Designing an antibody against a cupin domain protein

The antibody covered a mixed surface on a cupin domain-containing protein from Actinomycetes: strands bearing phenylalanines, together with loops and a helical stretch rich in aspartate and glutamate.

Target sequence: MLIEPDGADDDEFWFVAVAGEDYGVDVSTIHLSTNQVGQSPPLHQHPYPETVVVLRGRSEFTIGSELRAVGAGTTLIIPAFTPHTFRVLGDGRYESLAHHLSPKFVTEEL

Starting antibody variable domains: VH: QVQLQQSGADLVRPGASVKLSCTASGFTNKRPSRHWVKQRPEQGLEWIGRIRTSTQKTKYAPKFQDKATLTADTSSNTAYLQLSSLTSEDTAVYYCGRYFFTVSWGQGTTLTVSS VL: DIVMTQSQKLMSTSVGDRVSITCKASQITHHQDAWYQQKPGQSPKPLIYLAYSQYTGVPDRFTGSGSGTDFTLTINNVQSDDLADYFCLQLRKHRLTFGAGTKLELK

Predicted complex (target, then binder):
Amino acid sequence: MLIEPDGADDDEFWFVAVAGEDYGVDVSTIHLSTNQVGQSPPLHQHPYPETVVVLRGRSEFTIGSELRAVGAGTTLIIPAFTPHTFRVLGDGRYESLAHHLSPKFVTEEL
Amino acid sequence: QVQLQQSGADLVRPGASVKLSCTASGFTNKRPSRHWVKQRPEQGLEWIGRIRTSTQKTKYAPKFQDKATLTADTSSNTAYLQLSSLTSEDTAVYYCGRYFFTVSWGQGTTLTVSS
Amino acid sequence: DIVMTQSQKLMSTSVGDRVSITCKASQITHHQDAWYQQKPGQSPKPLIYLAYSQYTGVPDRFTGSGSGTDFTLTINNVQSDDLADYFCLQLRKHRLTFGAGTKLELK
């Protein structure tokens, strides 16, 4: 099964969400891409762990009480119920691949 | 968090043109796309179009192709919706929005077209 | 374009009830959809996105469900403050499309 961004000529922000429940798997995936420096979601948490692989560019993550600047090739582990957010750094495109260890996306914005 | 401030209510005559504004603040993201929607009384929301403020590239819904013109001023982080040849059908609340996982809306601008 | 259809235009209920508002998309959204609440004279306020995720400040009694093309907003223990219009929208395509809305009123 292939799932591709539809109409993905948008060079500012896009993402592809694949919920595991639609395909009988226990993991969900968000692949996102943005060229907006300083862009961040609200601080949030999940009732499950999350992994994030930085594919391109740099970002600054807040995970619990820790602040970490990370670049391409870094893998982050975010435990369940751990407040986190990120902020895009640099002047180029940021891309990441997140694995939500759940068949459903559940996000609590804080 | 990005906040969107829209221009104030406007009362205009049929046949005129109007230019509504939407200014983003609060976050250093100075070039987000801005979406525009129309909401007539007791009706749903209709997408008018969007502008990529960094490139000035636009897309419009077919219904609004000849009615609306989207422009932007990146130095002030302001997007504009110009509506031409106004009729009573253009009386509505107009919202601008920013898309990031979901849409954050401005407070809306009420436009009244009345003779 | 993805057409979003809310077949129920008006629903009457009582305080304490459980209400389900439905939305059907003409194409799979891959959970890139959202639910909004709008009270008279106010801008739309987000409630649910990504099918299940609650926006900041949304009471736990608001929940989302569904997959593929069929989506439901459920309000448990309805309160008088829940009198509003509720509409869905799709976010998969940048050409945003909206349900026509469902007005919730108390008996």

Every structure and outcome here reflects a computed view of the interface, not a laboratory measurement. Numbering runs sequentially along each chain. Antibody residues are marked heavy or light, and unmarked residues belong to the target.

At the start, heavy Tyr99, heavy Phe100 and heavy Phe101 of CDR-H3 gathered around Phe13, while the light chain reached Asp6, Phe15, Glu21, Asp22 and the target's tail.

1. The first variant changed heavy arginine 31 to serine in CDR-H1, where the arginine had only grazed Glu12 and Gln36. This replacement improved predicted binding and became the running best. Serine made no lasting contact, but the heavy Gly26 backbone gained a hydrogen bond to Gln39. Shedding a long, little-used side chain may have let the loop settle.

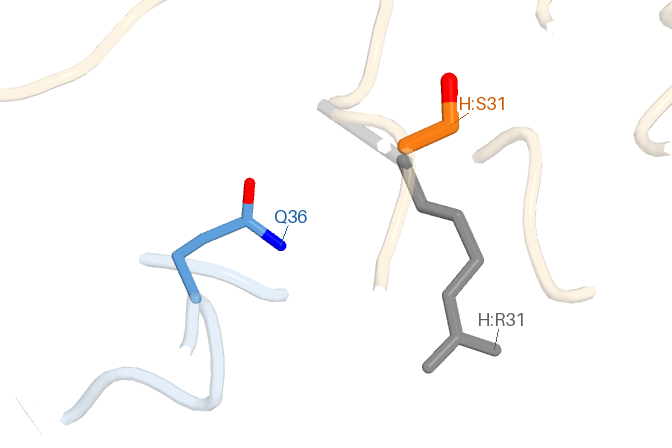
Heavy arginine 31 to serine near Gln36, with the old side chain gray, the new one orange and the target blue. Each close-up shows one of several predicted models, with close polar atoms joined by dashes; the text goes by what most predictions agree on, which may be fewer bonds.

2. Heavy lysine 30 to threonine came with light histidine 30 to arginine. The lysine had rested against Asn35, and the histidine had brushed Ile3, Ala17 and Tyr23. Following these replacements, the modelled complex was less stable, and both were dropped. Arginine reached Ile3 and the Glu4 backbone, but threonine held nothing, and lost heavy-chain hydrogen bonds to Gln39 may have outweighed the gain.

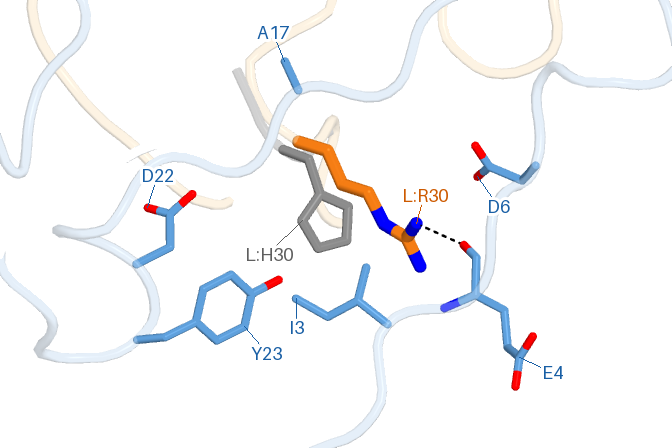
Light histidine 30 to arginine near Ile3, Glu4 and Asp6.

3. This variant combined heavy proline 32 to tyrosine, heavy lysine 57 to tyrosine and light tyrosine 49 to threonine. Proline had skimmed Glu12 and Gln36, lysine had no steady partner, and the framework tyrosine had hydrogen-bonded to Glu109. The replacements reduced predicted affinity and were discarded. Heavy Tyr32 bonded to Gln39, perhaps too little to repay losing that Glu109 bond and CDR-H3 contact with Pro41.

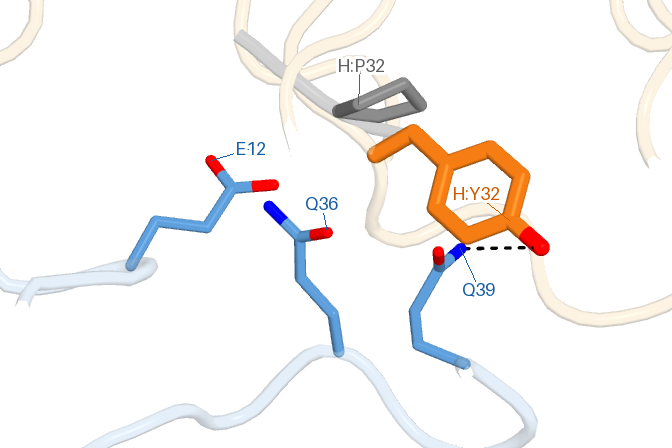
Heavy proline 32 to tyrosine near Glu12, Gln36 and Gln39.

4. Consider heavy lysine 30 to glutamate, at the Asn35 contact, with heavy lysine 59 to arginine, at an unengaged CDR-H2 position. The pair worsened predicted binding and was dropped. Arginine formed a salt bridge with Asp9, but glutamate only grazed Val37 and Gly38, and hydrogen bonds to Gln39 and Thr107 disappeared elsewhere. Added negative charge may have suited this acidic target poorly.

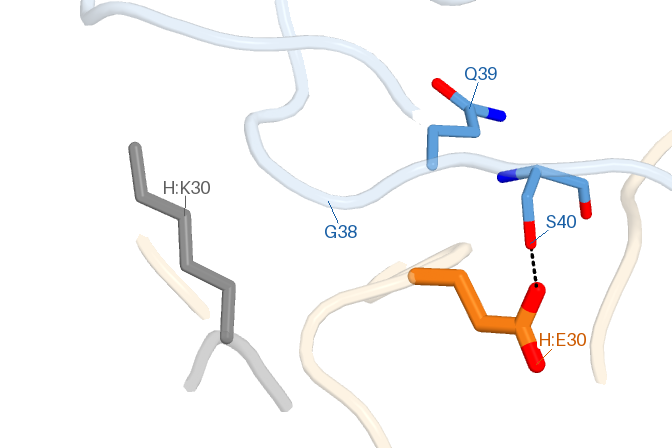
Heavy lysine 30 to glutamate near Gly38, Gln39 and Ser40, with the old antibody laid onto the new pose.

5. Light histidine 31 to arginine, light glutamine 32 to lysine and light serine 53 to threonine came together. Histidine had touched Ala19 and Asp22, glutamine Phe15, and serine Thr107. Following these replacements, the modelled complex was more stable and became the running best. Arginine formed salt bridges with Glu21 and Asp22, lysine paired with Asp6 while retaining Phe15, and threonine lay against Thr107 and Glu109. Complementary charge in CDR-L1 probably helped, although no replacement was isolated.

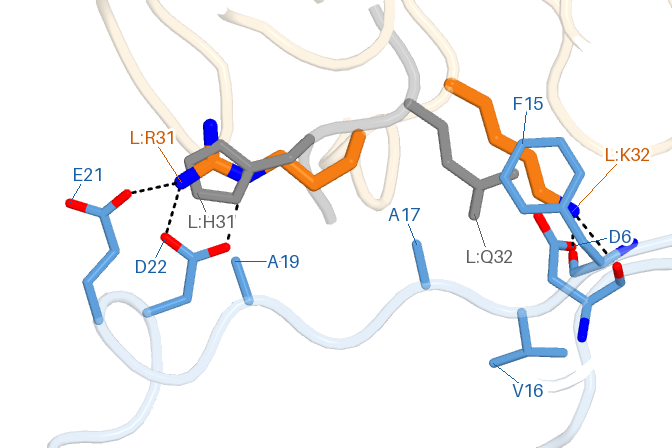
Light histidine 31 to arginine and light glutamine 32 to lysine near Asp6, Phe15, Glu21 and Asp22.

6. Heavy serine 33 to asparagine accompanied light histidine 30 to arginine. Serine had hydrogen-bonded to Glu12 through backbone and side chain, while histidine had brushed Asp6, Ala17 and Tyr23. The replacements reduced predicted affinity and were set aside. Arginine engaged Asp6 and the Glu4 backbone, but the antibody shifted and asparagine lost Glu12, possibly the greater cost.

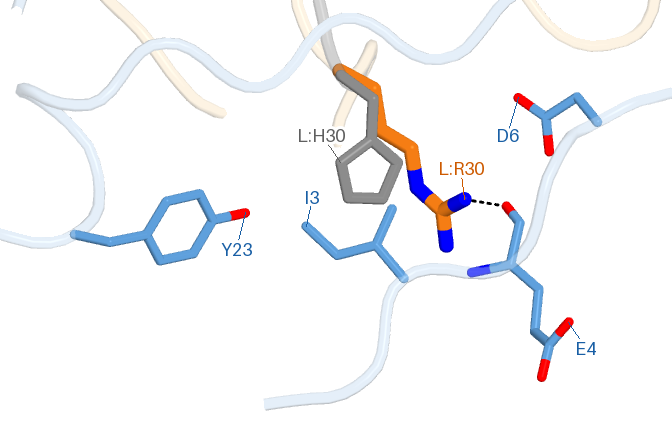
Light histidine 30 to arginine near Glu4, Asp6 and Tyr23.

7. Consider heavy phenylalanine 101 to methionine, replacing a ring that had lain against Phe13 and Phe15. It greatly worsened predicted binding, so phenylalanine stayed. Methionine kept only Phe15, the antibody shifted, and CDR-H1 lost contacts with Val37 and Gln39. A flexible chain apparently could not reproduce the ring's fit between these aromatic residues.

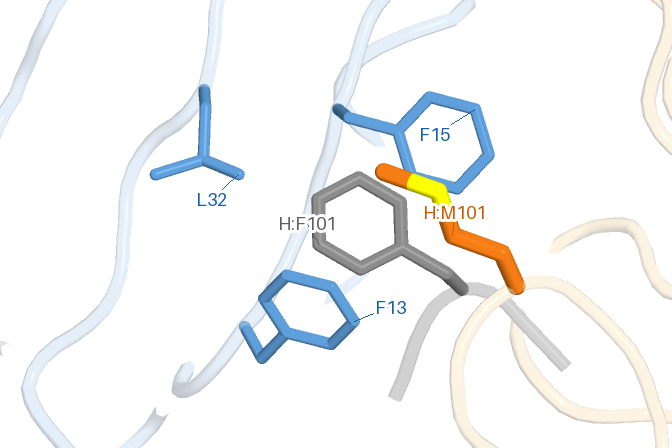
Heavy phenylalanine 101 to methionine near Phe13, Phe15 and Leu32.

8. Heavy arginine 52 to valine was paired with light tyrosine 52 to serine. Arginine had formed salt bridges with Asp10 and Asp11, and tyrosine a hydrogen bond with Glu21. Following these replacements, the modelled complex was more stable, giving a new running best. Valine met Glu12 and Gln36, and serine kept the Glu21 bond. The antibody shifted, bringing heavy Pro32 against Gln36 and Gln39, and heavy Phe101 against Ile30. The smaller side chains may together have allowed better seating.

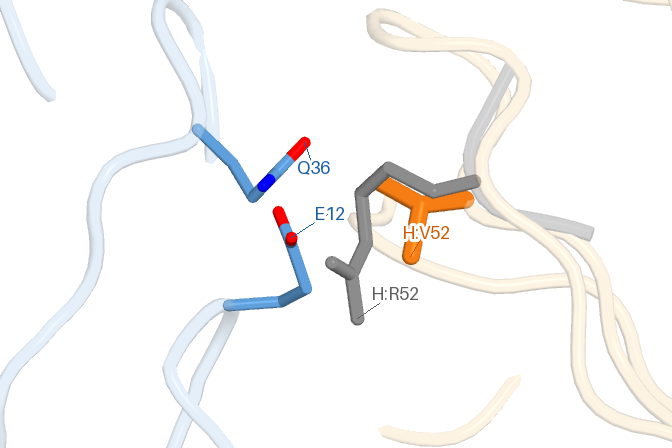
Heavy arginine 52 to valine near Glu12 and Gln36, with the old antibody laid onto the new pose.

9. This variant joined heavy phenylalanine 101 to tyrosine with light tyrosine 49 to aspartate and light tyrosine 55 to valine. Phenylalanine had contacted Phe15 and Ile30, while the tyrosines had grazed Thr107 and Glu109, respectively. The replacements sharply reduced predicted affinity and were discarded. Heavy Tyr101 kept the same partners, and neither new light residue held the target. Those small changes did not explain the large loss, though a buried hydroxyl or charge repulsion might.

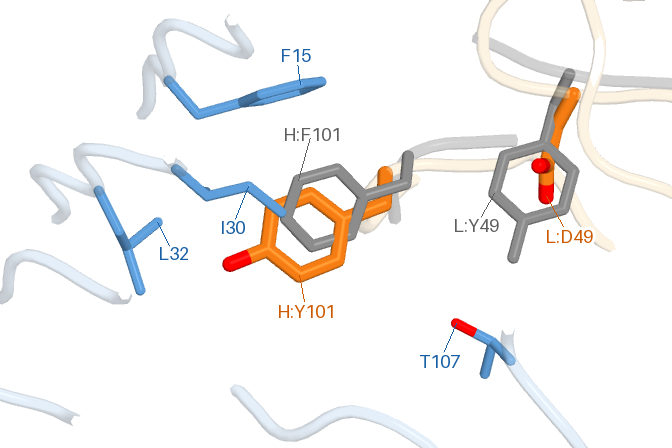
Heavy phenylalanine 101 to tyrosine and light tyrosine 49 to aspartate near Phe15, Ile30 and Thr107.

10. Consider heavy threonine 28 to glutamine, heavy lysine 30 to threonine and light histidine 94 to tryptophan. The old threonine had no steady partner, lysine had bonded backbone to backbone with Ser40, and histidine had engaged Asp10 and Phe13. Predicted binding was about the same, and the running best stood. Tryptophan contacted Asp9 and Asp10, perhaps an even exchange, while the new heavy residues made little or no contact.

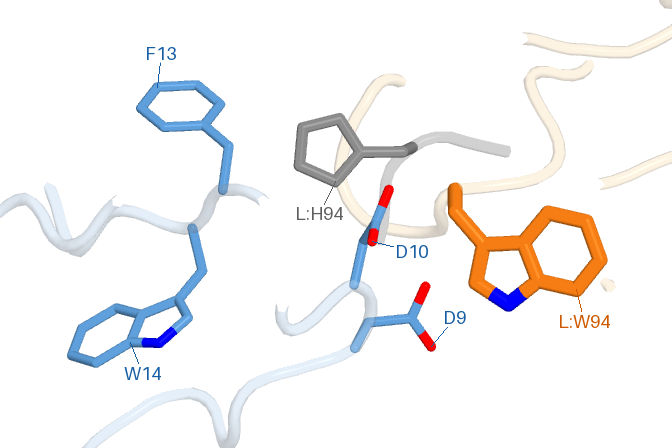
Light histidine 94 to tryptophan near Asp9, Asp10 and Phe13.

11. Light histidine 94 to asparagine altered the same CDR-L3 contact with Asp10 and Phe13. Following this replacement, the modelled complex was about equally stable, and histidine stayed. Asparagine kept only the hydrogen bond to the Phe13 backbone, suggesting that the ring was dispensable.

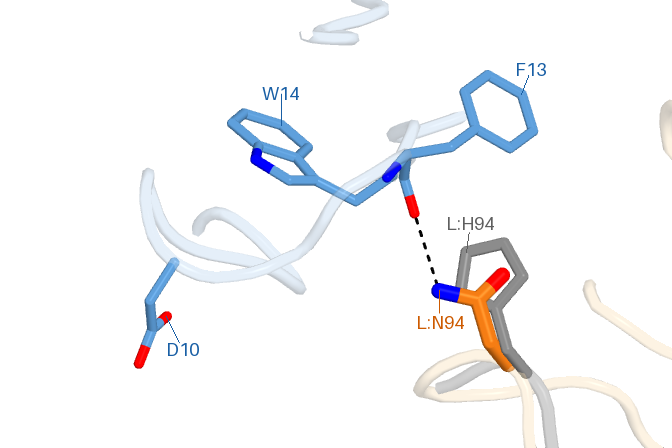
Light histidine 94 to asparagine near Asp10, Phe13 and Trp14.

12. Light arginine 31 to lysine came with light tyrosine 49 to phenylalanine. Arginine had touched Ala19 and paired with Glu21 and Asp22, while tyrosine had brushed Thr107. The replacements greatly reduced predicted affinity and were dropped. Lysine kept the salt bridges but lost Ala19, phenylalanine had no steady partner, and light His94 no longer lay against Phe13. Arginine's broad charged group or tyrosine's hydroxyl may have mattered, but the contacts hardly explained so large a loss.

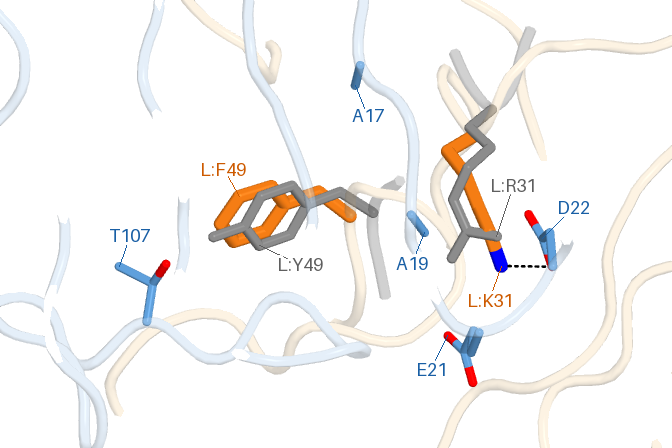
Light arginine 31 to lysine and light tyrosine 49 to phenylalanine near Ala19, Glu21, Asp22 and Thr107.

13. Consider heavy phenylalanine 100 to tyrosine with light threonine 56 to serine. Phenylalanine had nestled among Phe13, Gln39, Ser40, Pro41 and Phe86, and threonine had bonded to the Glu109 backbone. The pair left predicted binding essentially alone and was not kept. Tyrosine retained Phe13 and Pro41, and serine retained Glu109, probably preserving what mattered most.

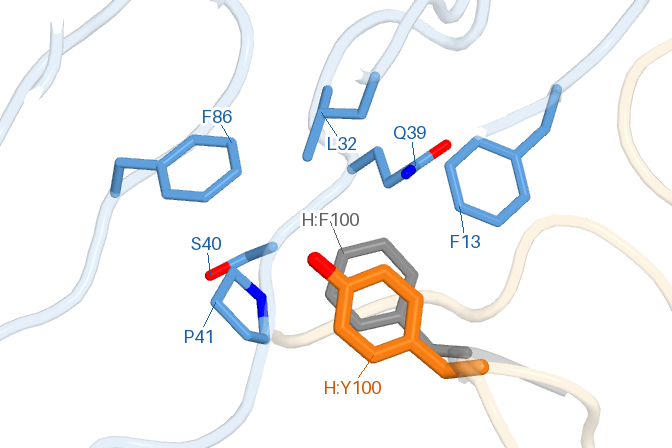
Heavy phenylalanine 100 to tyrosine near Phe13, Pro41 and Phe86.

14. Heavy arginine 50 to phenylalanine accompanied heavy phenylalanine 100 to asparagine. Arginine had formed a salt bridge with Asp10, and the old ring had occupied the patch around Phe13 and Pro41. Following these replacements, the modelled complex was less stable, and both were discarded. Heavy Phe50 found no steady partner, and asparagine merely skimmed Phe13, Phe15 and Gln39. Losing either the charge pair or the hydrophobic contact could have been responsible.

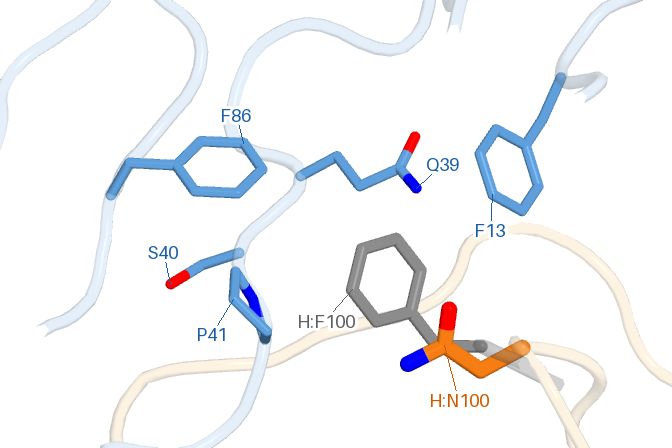
Heavy phenylalanine 100 to asparagine near Phe13, Gln39 and Pro41.

15. Light threonine 53 to valine changed a CDR-L2 residue that had hydrogen-bonded to the Phe105 backbone. The replacement reduced predicted affinity, so threonine stayed. Valine rested against Phe105 without that bond. Because the side chains are similar in size, the missing hydroxyl was the likely cause.

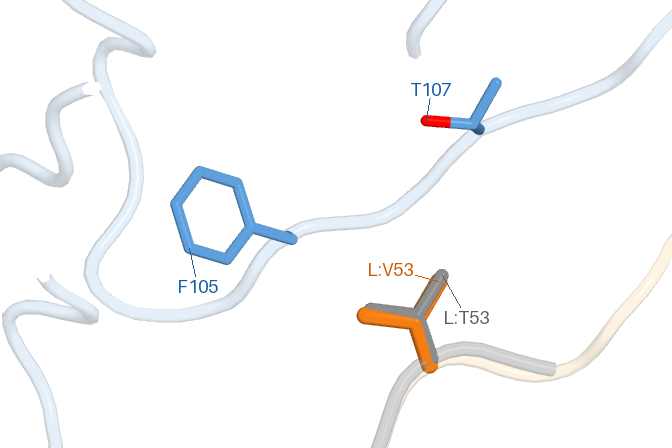
Light threonine 53 to valine near Phe105 and Thr107.

16. Consider heavy serine 54 to leucine, heavy tyrosine 99 to proline and light tyrosine 55 to phenylalanine. Serine had grazed Gln36, the heavy tyrosine had pressed against Phe13, and the light tyrosine had brushed Glu109. The set worsened predicted binding and was dropped. Phenylalanine settled against Glu109, but neither leucine nor proline held the target. Proline may have hurt by removing a ring from Phe13 or constraining CDR-H3.

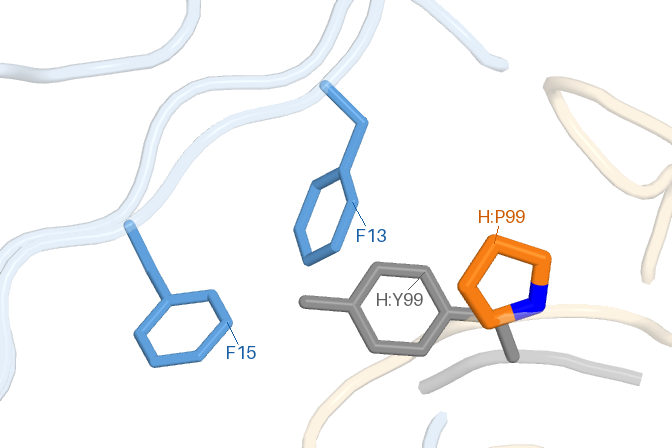
Heavy tyrosine 99 to proline near Phe13 and Phe15.

17. Heavy phenylalanine 100 to tryptophan was paired with light histidine 94 to asparagine. Phenylalanine had covered the patch around Phe13 and Pro41, and histidine had engaged Asp10 and Phe13. The replacements enhanced predicted affinity and were kept. Tryptophan lay against Phe13 and Pro41, asparagine hydrogen-bonded to Asp10, and CDR-L2 gained contact with Phe105 and Glu109. Since asparagine alone had been neutral, the larger ring probably supplied the gain, at least in this pairing.

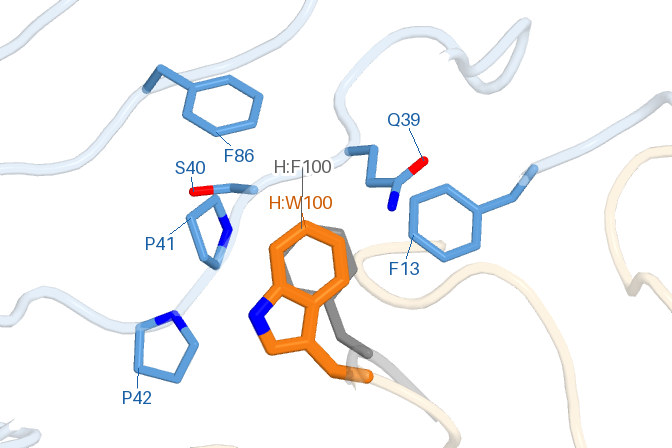
Heavy phenylalanine 100 to tryptophan near Phe13, Pro41 and Phe86.

Variant 17 was the overall best, with far better predicted binding than the start. It carried the replacements from variants 1, 5, 8 and 17.

Final sequence: VH: QVQLQQSGADLVRPGASVKLSCTASGFTNKSPSRHWVKQRPEQGLEWIGRIVTSTQKTKYAPKFQDKATLTADTSSNTAYLQLSSLTSEDTAVYYCGRYWFTVSWGQGTTLTVSS VL: DIVMTQSQKLMSTSVGDRVSITCKASQITHRKDAWYQQKPGQSPKPLIYLASTQYTGVPDRFTGSGSGTDFTLTINNVQSDDLADYFCLQLRKNRLTFGAGTKLELK

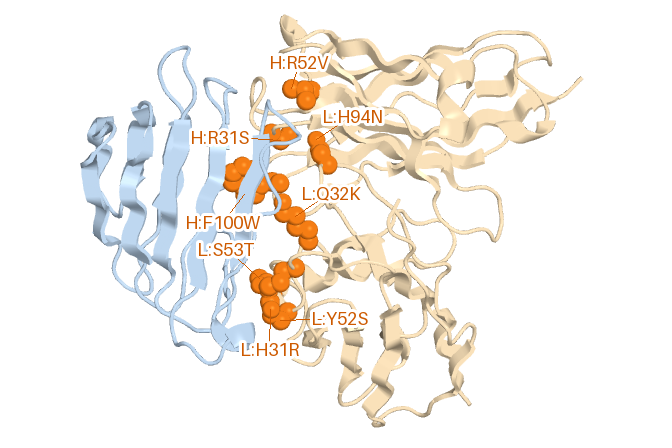
The whole final complex, with the target pale blue, the antibody pale orange and side chains that differ from the start as orange spheres.

The predictions favored an aromatic center: heavy Tyr99 against Phe13, heavy Trp100 against Phe13 and Pro41, and heavy Phe101 against Phe15 and Ile30. Around it, they favored positive side chains facing the target's acids, with light Arg31 at Glu21 and Asp22, light Lys32 at Asp6, and heavy Arg50 at Asp10. They also preferred a hydroxyl at light 53 for the Phe105 backbone, a small residue at heavy 31, and smaller residues jointly at heavy 52 and light 52. Light 94 tolerated varied side chains.

The clearest things to avoid were methionine at heavy 101 and valine at light 53. Combined replacements also cautioned, less certainly, against removing the rings at heavy 99 and heavy 100, placing tyrosine at heavy 101 or arginine at light 30, and altering light Arg31, light Tyr49 or heavy Ser33. A new salt bridge did not ensure better predicted binding when other contacts were lost.